The target is a DUF3293 domain-containing protein from Verrucomicrobiota, shown here perhaps as a single domain: MDDAELKLFASTVFLGEPLPANWPASFVIINAWETTGETWPLERNQAADEALRQALERVGLRHHRVTGASPDLVHQEPSWAVDMSKESADELADHFLQVAFFAVEQGTLFVVPTGLPEAAVPLGPWSDRLR
The starting binder is a nanobody, numbered straight along the chain shown: QVQLVESGGGLVQAGGSLRLACIASGRDFSKYTMAWFRQAPGKEREFVAAIVSWKGLTYYGESVKGRFTISRDNAKNTVYLQMNRLKPEDTAVYFCAAGSPIIIDLDDPDEYDFWGQGTQVTVSS
Every structure and every effect described here is computed by a structure prediction model, and no experiment has confirmed any of it.

I'd be much obliged if you could tell me whether changing tryptophan 54 to histidine, leucine 57 to glutamine and tyrosine 59 to glutamine together improves the predicted affinity of this binder for the target. All three sit in CDR2. Trp54 lies across the target's Ala55, Val59, Leu61, Glu91, Leu92 and His95, Leu57 rests on Ala55, Arg58 and Val59, and Tyr59 only grazes Arg58.

No, affinity is predicted to drop, and the baseline stays as it is. The model finds no placement it trusts for this design, so there are no new contacts to read. A likely reason is that smaller or more polar side chains cover this largely greasy patch less well, though the three mutations can't be told apart.

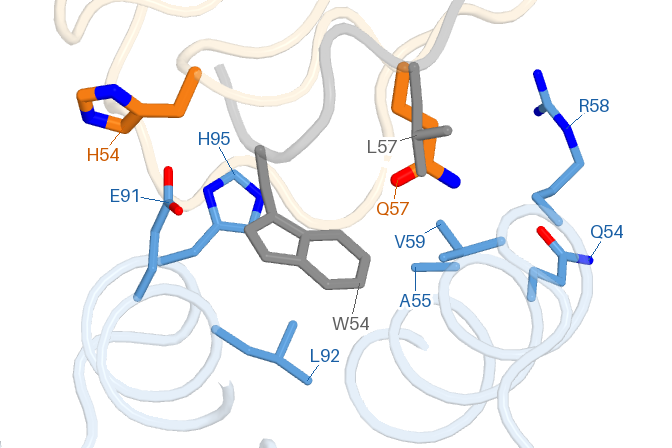
Tryptophan 54 to histidine and leucine 57 to glutamine, laid onto the earlier design's pose, with old side chains gray, new ones orange and target residues such as Ala55, Val59, Leu92 and His95 blue. Only one of the repeated predictions is pictured each time, with dashes for its possible hydrogen bonds; the discussion ignores those that don't recur across predictions.

Would tyrosine 59 to leucine, isoleucine 104 to threonine and aspartate 105 to tyrosine hurt how this binder sticks to the target? In CDR2, Tyr59 grazes the target's Arg58. In CDR3, Ile104 packs against the target's Arg44 and Ala48, while Asp105 has no lasting contact.

Yes, it's predicted to hurt, and the baseline is kept. Once more the model offers no reliable pose. Threonine is smaller and more polar than isoleucine, which may weaken the packing near Ala48, but the design doesn't show which mutation is to blame.

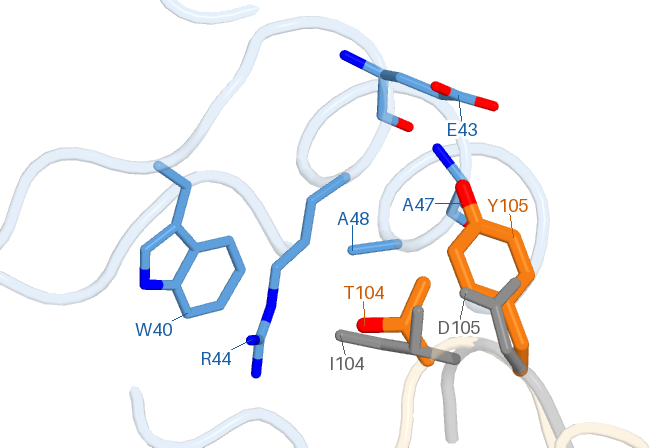
Isoleucine 104 to threonine and aspartate 105 to tyrosine, laid onto the earlier design's pose, near the target's Trp40, Glu43, Arg44, Ala47 and Ala48.

Is the predicted binding of the binder to the target lower or higher after aspartate 105 to phenylalanine? This CDR3 aspartate makes no lasting contact in the baseline.

Higher, and Phe105 joins the baseline. The new ring packs on the target's Trp40 and Arg44, and neighboring Ile104 now reaches Phe96. There is a price: Lys31 in CDR1 loses its salt bridge with Asp94, Val52 its packing on His95, and Pro101 its backbone hydrogen bond to His95. The gain probably comes from an aromatic side chain finding a partner in Trp40 where the aspartate had none.

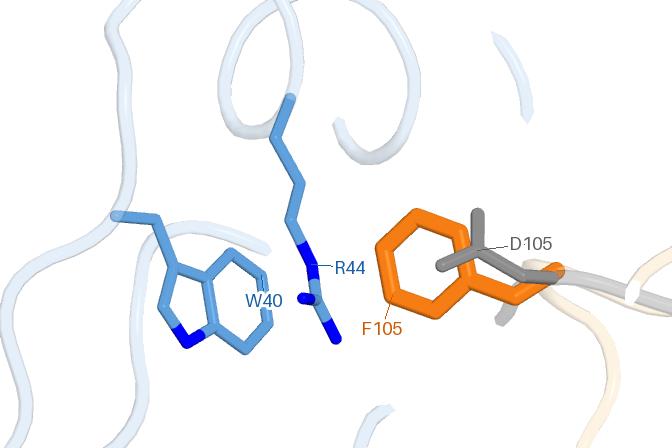
Aspartate 105 to phenylalanine, with the old binder laid onto the new pose, beside the target's Trp40 and Arg44.

True or false: tyrosine in place of tryptophan 54 makes the binder a weaker predicted binder of the target. In the baseline, Trp54 still covers Ala55, Val59, Leu61, Glu91, Leu92 and His95, and its backbone hydrogen-bonds to His95.

True, it becomes much weaker by prediction, so the tryptophan stays. No trustworthy pose comes back. Tyrosine is also aromatic, but it is smaller and carries a polar hydroxyl, so it may not fill the broad surface that tryptophan covers.

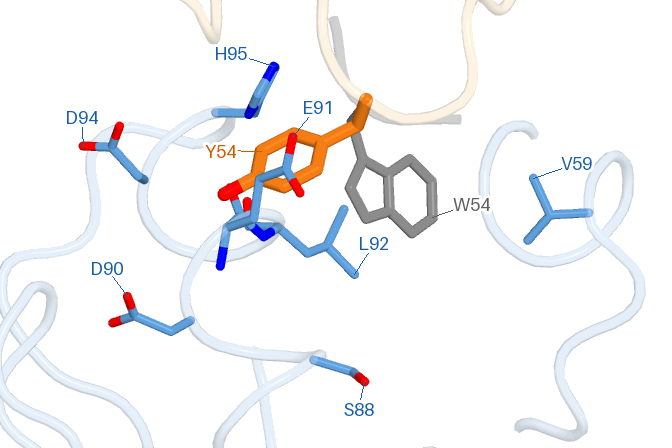
Tryptophan 54 to tyrosine, laid onto the earlier design's pose, with target residues including Val59, Glu91, Leu92, Asp94 and His95.

I'd be much obliged if you could tell me whether serine 53 to threonine improves the predicted affinity of this binder for the target. Ser53, next to Trp54 in CDR2, hydrogen-bonds with the target's His95.

No, affinity is predicted to drop sharply, and Ser53 remains in the baseline. The model can't settle on a pose. Threonine keeps the hydroxyl and adds only a methyl group, so the known contacts don't explain so large a loss.

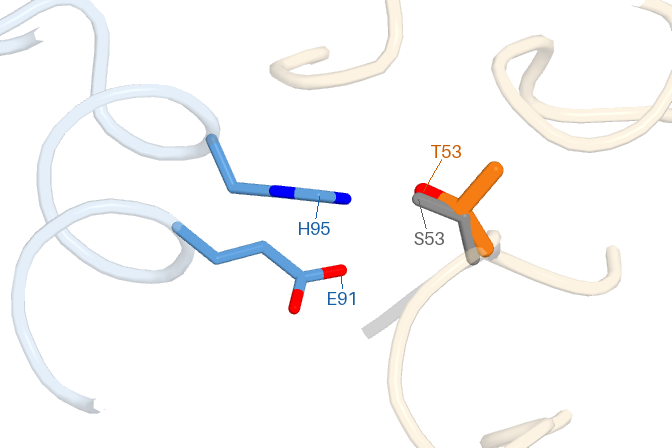
Serine 53 to threonine, laid onto the earlier design's pose, near the target's Glu91 and His95.

Would serine 53 to alanine hurt how this binder sticks to the target? The same hydrogen bond with His95 is at stake.

Yes, it's predicted to hurt badly, and the baseline is unchanged. There is again no dependable pose. Alanine has no hydroxyl, so a lost hydrogen bond may contribute. It can't be the whole story, because threonine keeps that group and also fares far worse.

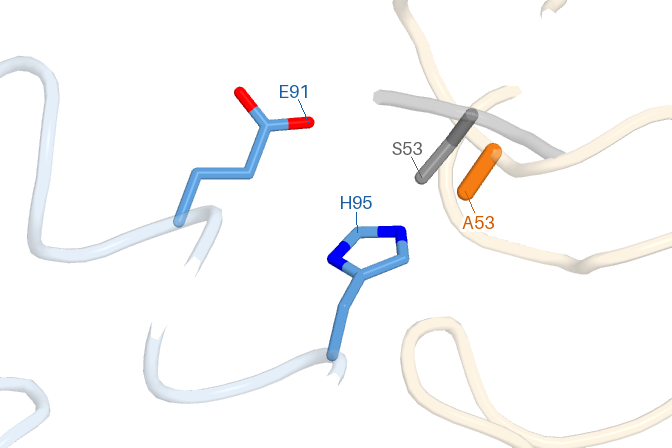
Serine 53 to alanine, laid onto the earlier design's pose, near the target's Glu91 and His95.

Is the predicted binding lower or higher after threonine 58 to aspartate and isoleucine 102 to lysine? Thr58, in CDR2, makes a backbone hydrogen bond to the target's Arg58, which happens to share its number. Ile102, in CDR3, packs on the target's Leu97.

Higher, and both mutations enter the baseline. Asp58 keeps the backbone hydrogen bond and adds a salt bridge with the target's Arg58. Lys102 merely brushes His95 and Leu97. Elsewhere, Val52 regains its packing on His95 and Ile104 touches Leu97. The new pairing of opposite charges is the likeliest source of the gain, but neither mutation is tested alone.

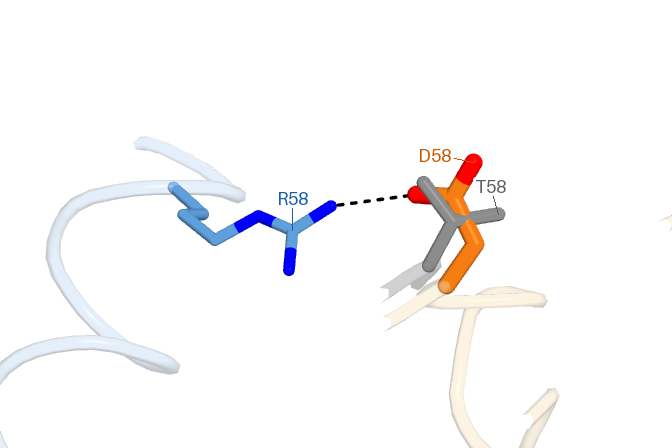
Threonine 58 to aspartate, beside the target's Arg58.

True or false: serine 53 to arginine, lysine 102 to leucine and isoleucine 103 to valine make the binder a weaker predicted binder of the target. Ser53 now hydrogen-bonds with Glu91 and His95, and Lys102 brushes His95 and Leu97. Ile103, in CDR3, packs on His95 and Phe96 and shares a backbone-to-backbone hydrogen bond with His95.

False, it becomes a stronger binder by prediction, and all three mutations are carried forward. Arg53 forms a salt bridge with the target's Asp94 and packs on His95, while Leu102 packs on Phe96 and Leu97. Val103 loses lasting contact. Ile104 gains Arg44 and Ala47 but gives up Phe96, and Phe105 gains Ala47. Trp54 loses its backbone hydrogen bond to His95, and Pro101 its packing there. Added charge pairing and greasy contact plausibly outweigh these losses, though the credit can't be divided.

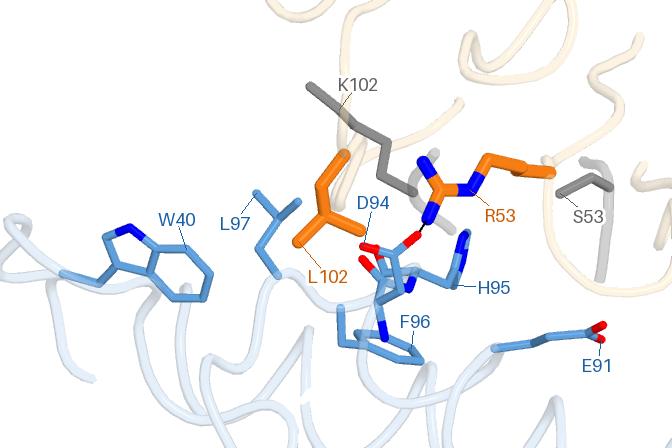
Lysine 102 to leucine and serine 53 to arginine, near the target's Trp40, Glu91, Asp94, His95, Phe96 and Leu97.

I'd be much obliged if you could tell me whether aspartate 58 to valine, tyrosine 59 to tryptophan and leucine 102 to methionine improve the predicted affinity of this binder for the target. Asp58 holds the target's Arg58 by salt bridge and backbone hydrogen bond, Tyr59 grazes that same arginine, and Leu102 packs on Phe96 and Leu97.

No, affinity is predicted to drop sharply, and the baseline stands. Val58 keeps only the backbone hydrogen bond. Trp59 does pack on Arg58, and Met102 adds Trp40 to its contacts. Since packing grows at two positions, the lost salt bridge is a reasonable suspect, but the mutations came as a set.

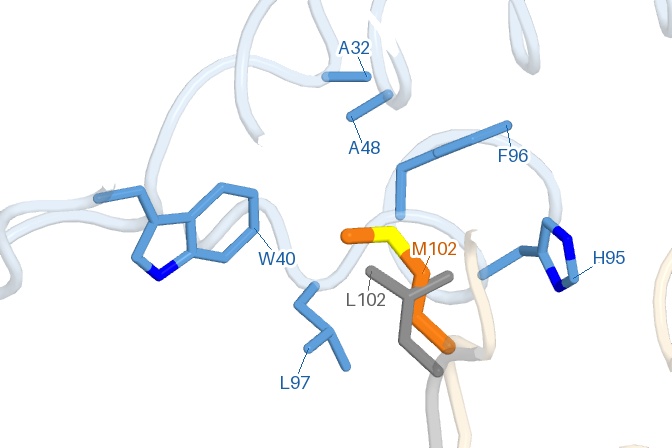
Leucine 102 to methionine, with target residues including Trp40, Ala48, His95, Phe96 and Leu97.

Would valine 52 to isoleucine hurt how this binder sticks to the target? Val52, in CDR2, packs on the target's His95.

No, likely no real effect, and the baseline keeps its valine. Ile52 packs on His95 just as before. The two side chains are both greasy and differ by one carbon, which fits so small a change.

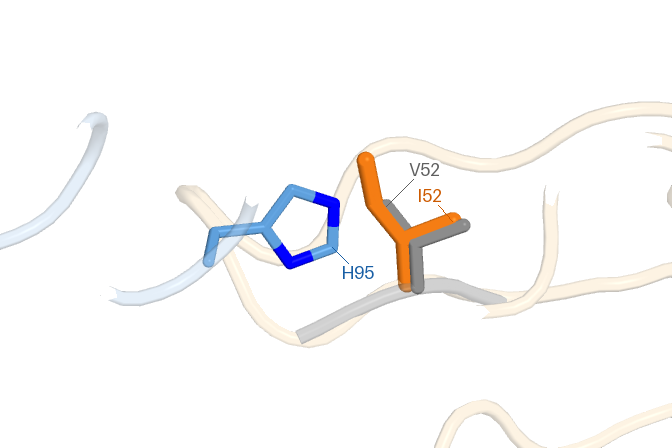
Valine 52 to isoleucine, beside the target's His95.

Is the predicted binding lower or higher after isoleucine 104 to phenylalanine? Ile104 packs on the target's Arg44, Ala47 and Ala48, in a helix.

Lower, by a wide margin, so the isoleucine stays. Oddly, Phe104 keeps all three contacts and adds Trp40 and Phe96, so the contact pattern doesn't explain the loss. The bulkier ring may fit poorly here, but that is a guess.

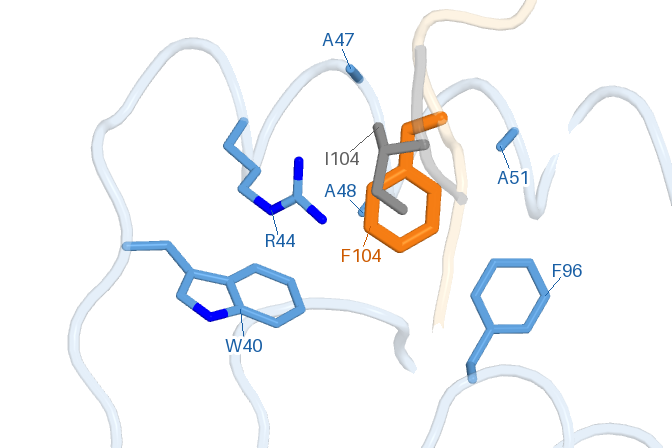
Isoleucine 104 to phenylalanine, near the target's Trp40, Arg44, Ala47, Ala48, Ala51 and Phe96.

True or false: arginine 53 to glycine with aspartate 58 to serine makes the binder a weaker predicted binder of the target. Arg53 has its salt bridge with Asp94 and its packing on His95, and Asp58 has its salt bridge and backbone hydrogen bond with the target's Arg58.

True, it becomes far weaker by prediction, and the baseline holds. No reliable pose emerges. Neither replacement carries a charge, so both salt bridges should be lost, but this design alone can't say which matters more.

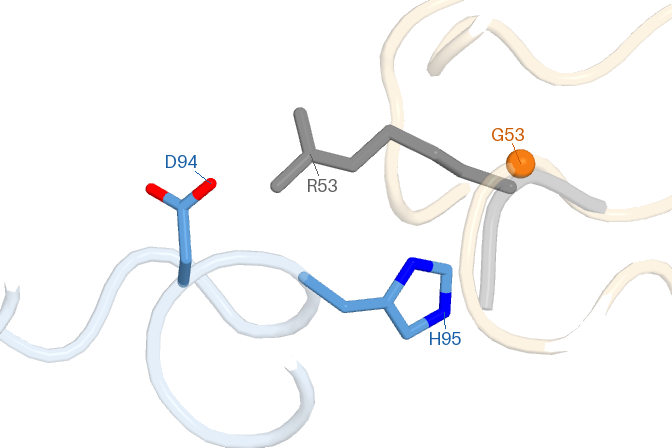
Arginine 53 to glycine, laid onto the earlier design's pose, near the target's Asp94 and His95.

I'd be much obliged if you could tell me whether arginine 53 to glycine, on its own, improves the predicted affinity of this binder for the target. The same Asp94 and His95 contacts are in play.

No, affinity is predicted to drop sharply, and Arg53 is retained. The pose is again unreliable. Glycine has no side chain to pair with Asp94 or cover His95, which probably accounts for the loss. This single mutation is enough for a large drop, whatever serine 58 adds.

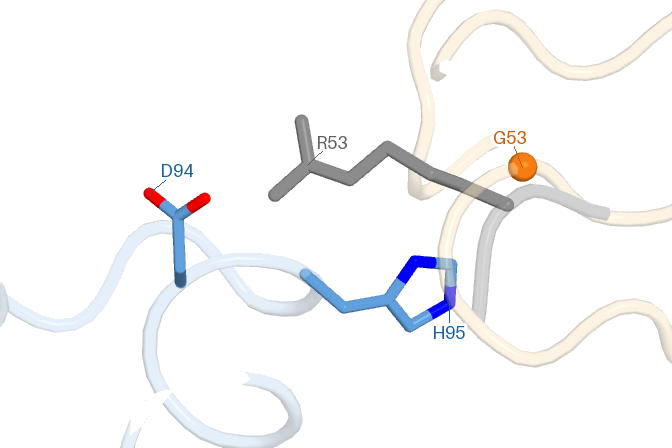
Arginine 53 to glycine as a single mutation, laid onto the earlier design's pose, near the target's Asp94 and His95.

Would serine 100 to leucine hurt how this binder sticks to the target? Ser100, in CDR3, has no lasting contact with the target.

No, likely no real effect, and the baseline keeps its serine. Leu100 finds no lasting contact either, so a greasier side chain has nothing to work on here.

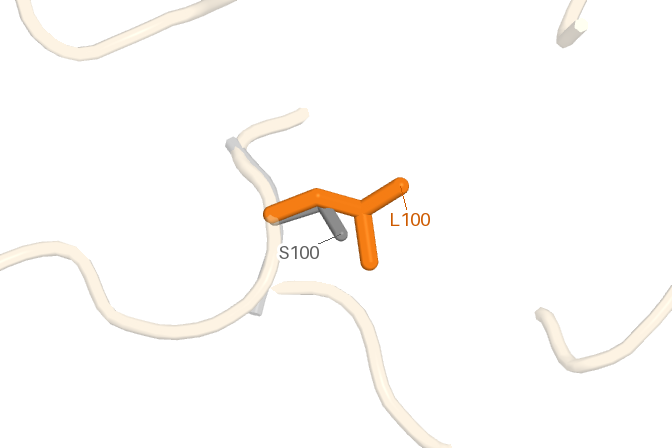
Serine 100 to leucine, with no target residue close enough to be drawn.

Is the predicted binding lower or higher after aspartate 58 to threonine and isoleucine 104 to threonine? Asp58 pairs with the target's Arg58, and Ile104 packs on Arg44, Ala47 and Ala48.

Lower, and far lower, so neither mutation is kept. Thr58 retains the backbone hydrogen bond but not the salt bridge, and Thr104 touches only Ala48. Phe105 also loses Ala47, and Glu111, in CDR3, loses a salt bridge with Arg44. Trp54's regained backbone hydrogen bond to His95 and Val103's new packing on Phe96 don't make up for it. Lost charge pairing and lost greasy contact may both contribute.

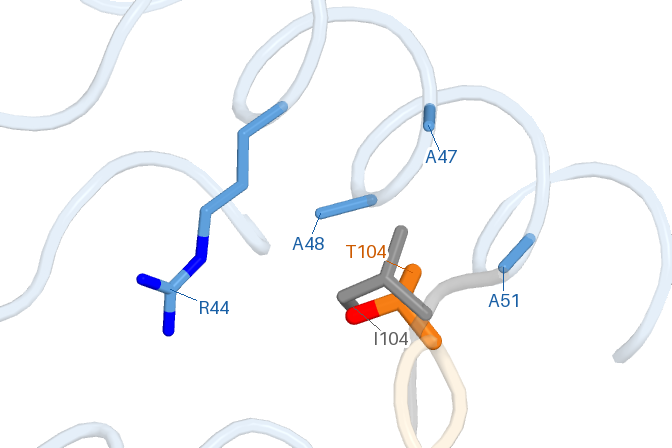
Isoleucine 104 to threonine, near the target's Arg44, Ala47, Ala48 and Ala51.

True or false: tyrosine 59 to arginine with proline 101 to threonine makes the binder a weaker predicted binder of the target. Tyr59 grazes the target's Arg58, and Pro101, in CDR3, packs on Leu97.

True, it becomes much weaker by prediction, and the baseline is unchanged. Neither new residue keeps a lasting contact. Arg59 would bring positive charge close to the target's own Arg58, and that repulsion may be part of the cause, but the two mutations aren't separated.

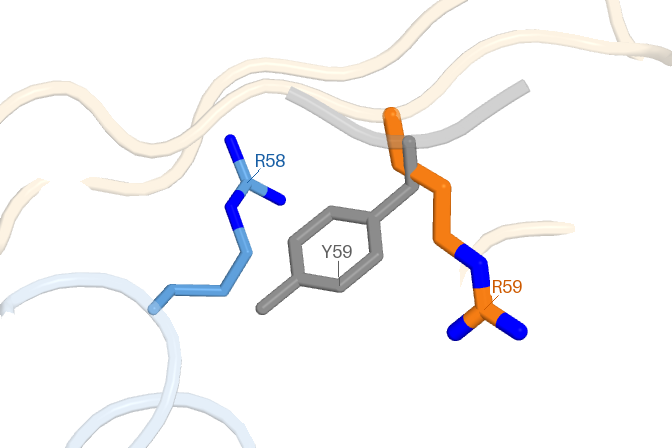
Tyrosine 59 to arginine, near the target's Arg58.

I'd be much obliged if you could tell me whether leucine 102 to proline, isoleucine 104 to leucine and glutamate 111 to tyrosine improve the predicted affinity of this binder for the target. Leu102 packs on Phe96 and Leu97, Ile104 on Arg44, Ala47 and Ala48, and Glu111 forms a salt bridge with Arg44.

No, affinity is predicted to drop sharply, and the baseline stays put. The whole pose shifts. Pro102 keeps only Leu97, Leu104 holds the same three contacts as isoleucine, and Tyr111 has no lasting contact. Phe105 loses Ala47 too. Losing the charge pair with Arg44 may matter, but the blame can't be assigned.

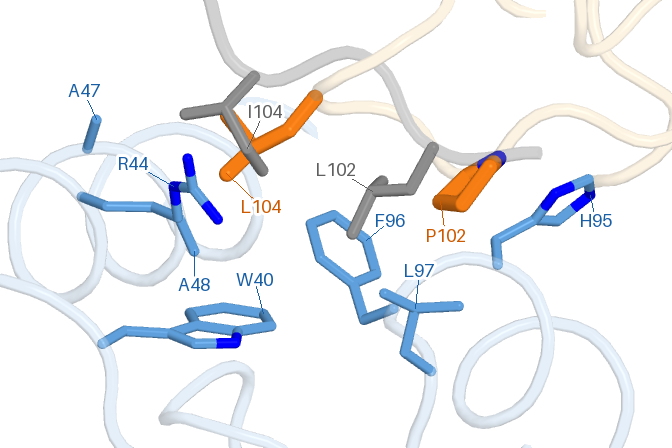
Isoleucine 104 to leucine and leucine 102 to proline, near the target's Trp40, Arg44, Ala47, Ala48, His95, Phe96 and Leu97.

The best design overall is therefore the one carrying Arg53, Asp58, Leu102, Val103 and Phe105, predicted to bind far better than the start: QVQLVESGGGLVQAGGSLRLACIASGRDFSKYTMAWFRQAPGKEREFVAAIVRWKGLDYYGESVKGRFTISRDNAKNTVYLQMNRLKPEDTAVYFCAAGSPLVIFLDDPDEYDFWGQGTQVTVSS

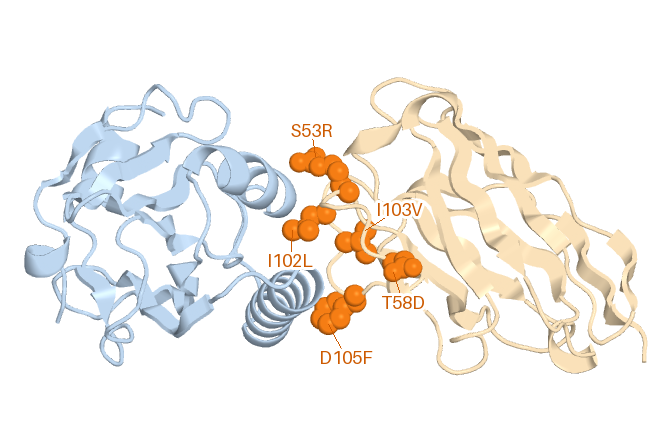
The whole final complex, with the target pale blue, the binder pale orange and the side chains that differ from the start shown as orange spheres.

What does this target want from a binder? The predictions favor a broad aromatic at position 54, where tryptophan covers the greasy surface around Ala55, Val59, Leu61 and Leu92; tyrosine alone costs a great deal. They favor a positive charge at 53, facing Asp94, and glycine there is costly. Small changes from the original serine also fail, for reasons the contacts leave unclear. A negative charge at 58 suits the target's Arg58, and each uncharged replacement for that aspartate sits in a losing design, though always with company.

In CDR3, phenylalanine at 105 helps by itself, next to Trp40 and Arg44. Position 104 favors isoleucine: phenylalanine alone is much worse, while threonine and leucine appear only in losing groups. Leucine at 102 suits Phe96 and Leu97, and Glu111 is worth keeping for Arg44, but neither is tested alone. Keeping Tyr59 and Pro101 is the cautious choice, on similarly mixed evidence. Position 52 accepts valine or isoleucine, and position 100 seems indifferent. Above all, the predictions advise against trimming the large side chain at 54, removing charges that face Asp94 or Arg58, and assuming that more contacts always mean better binding.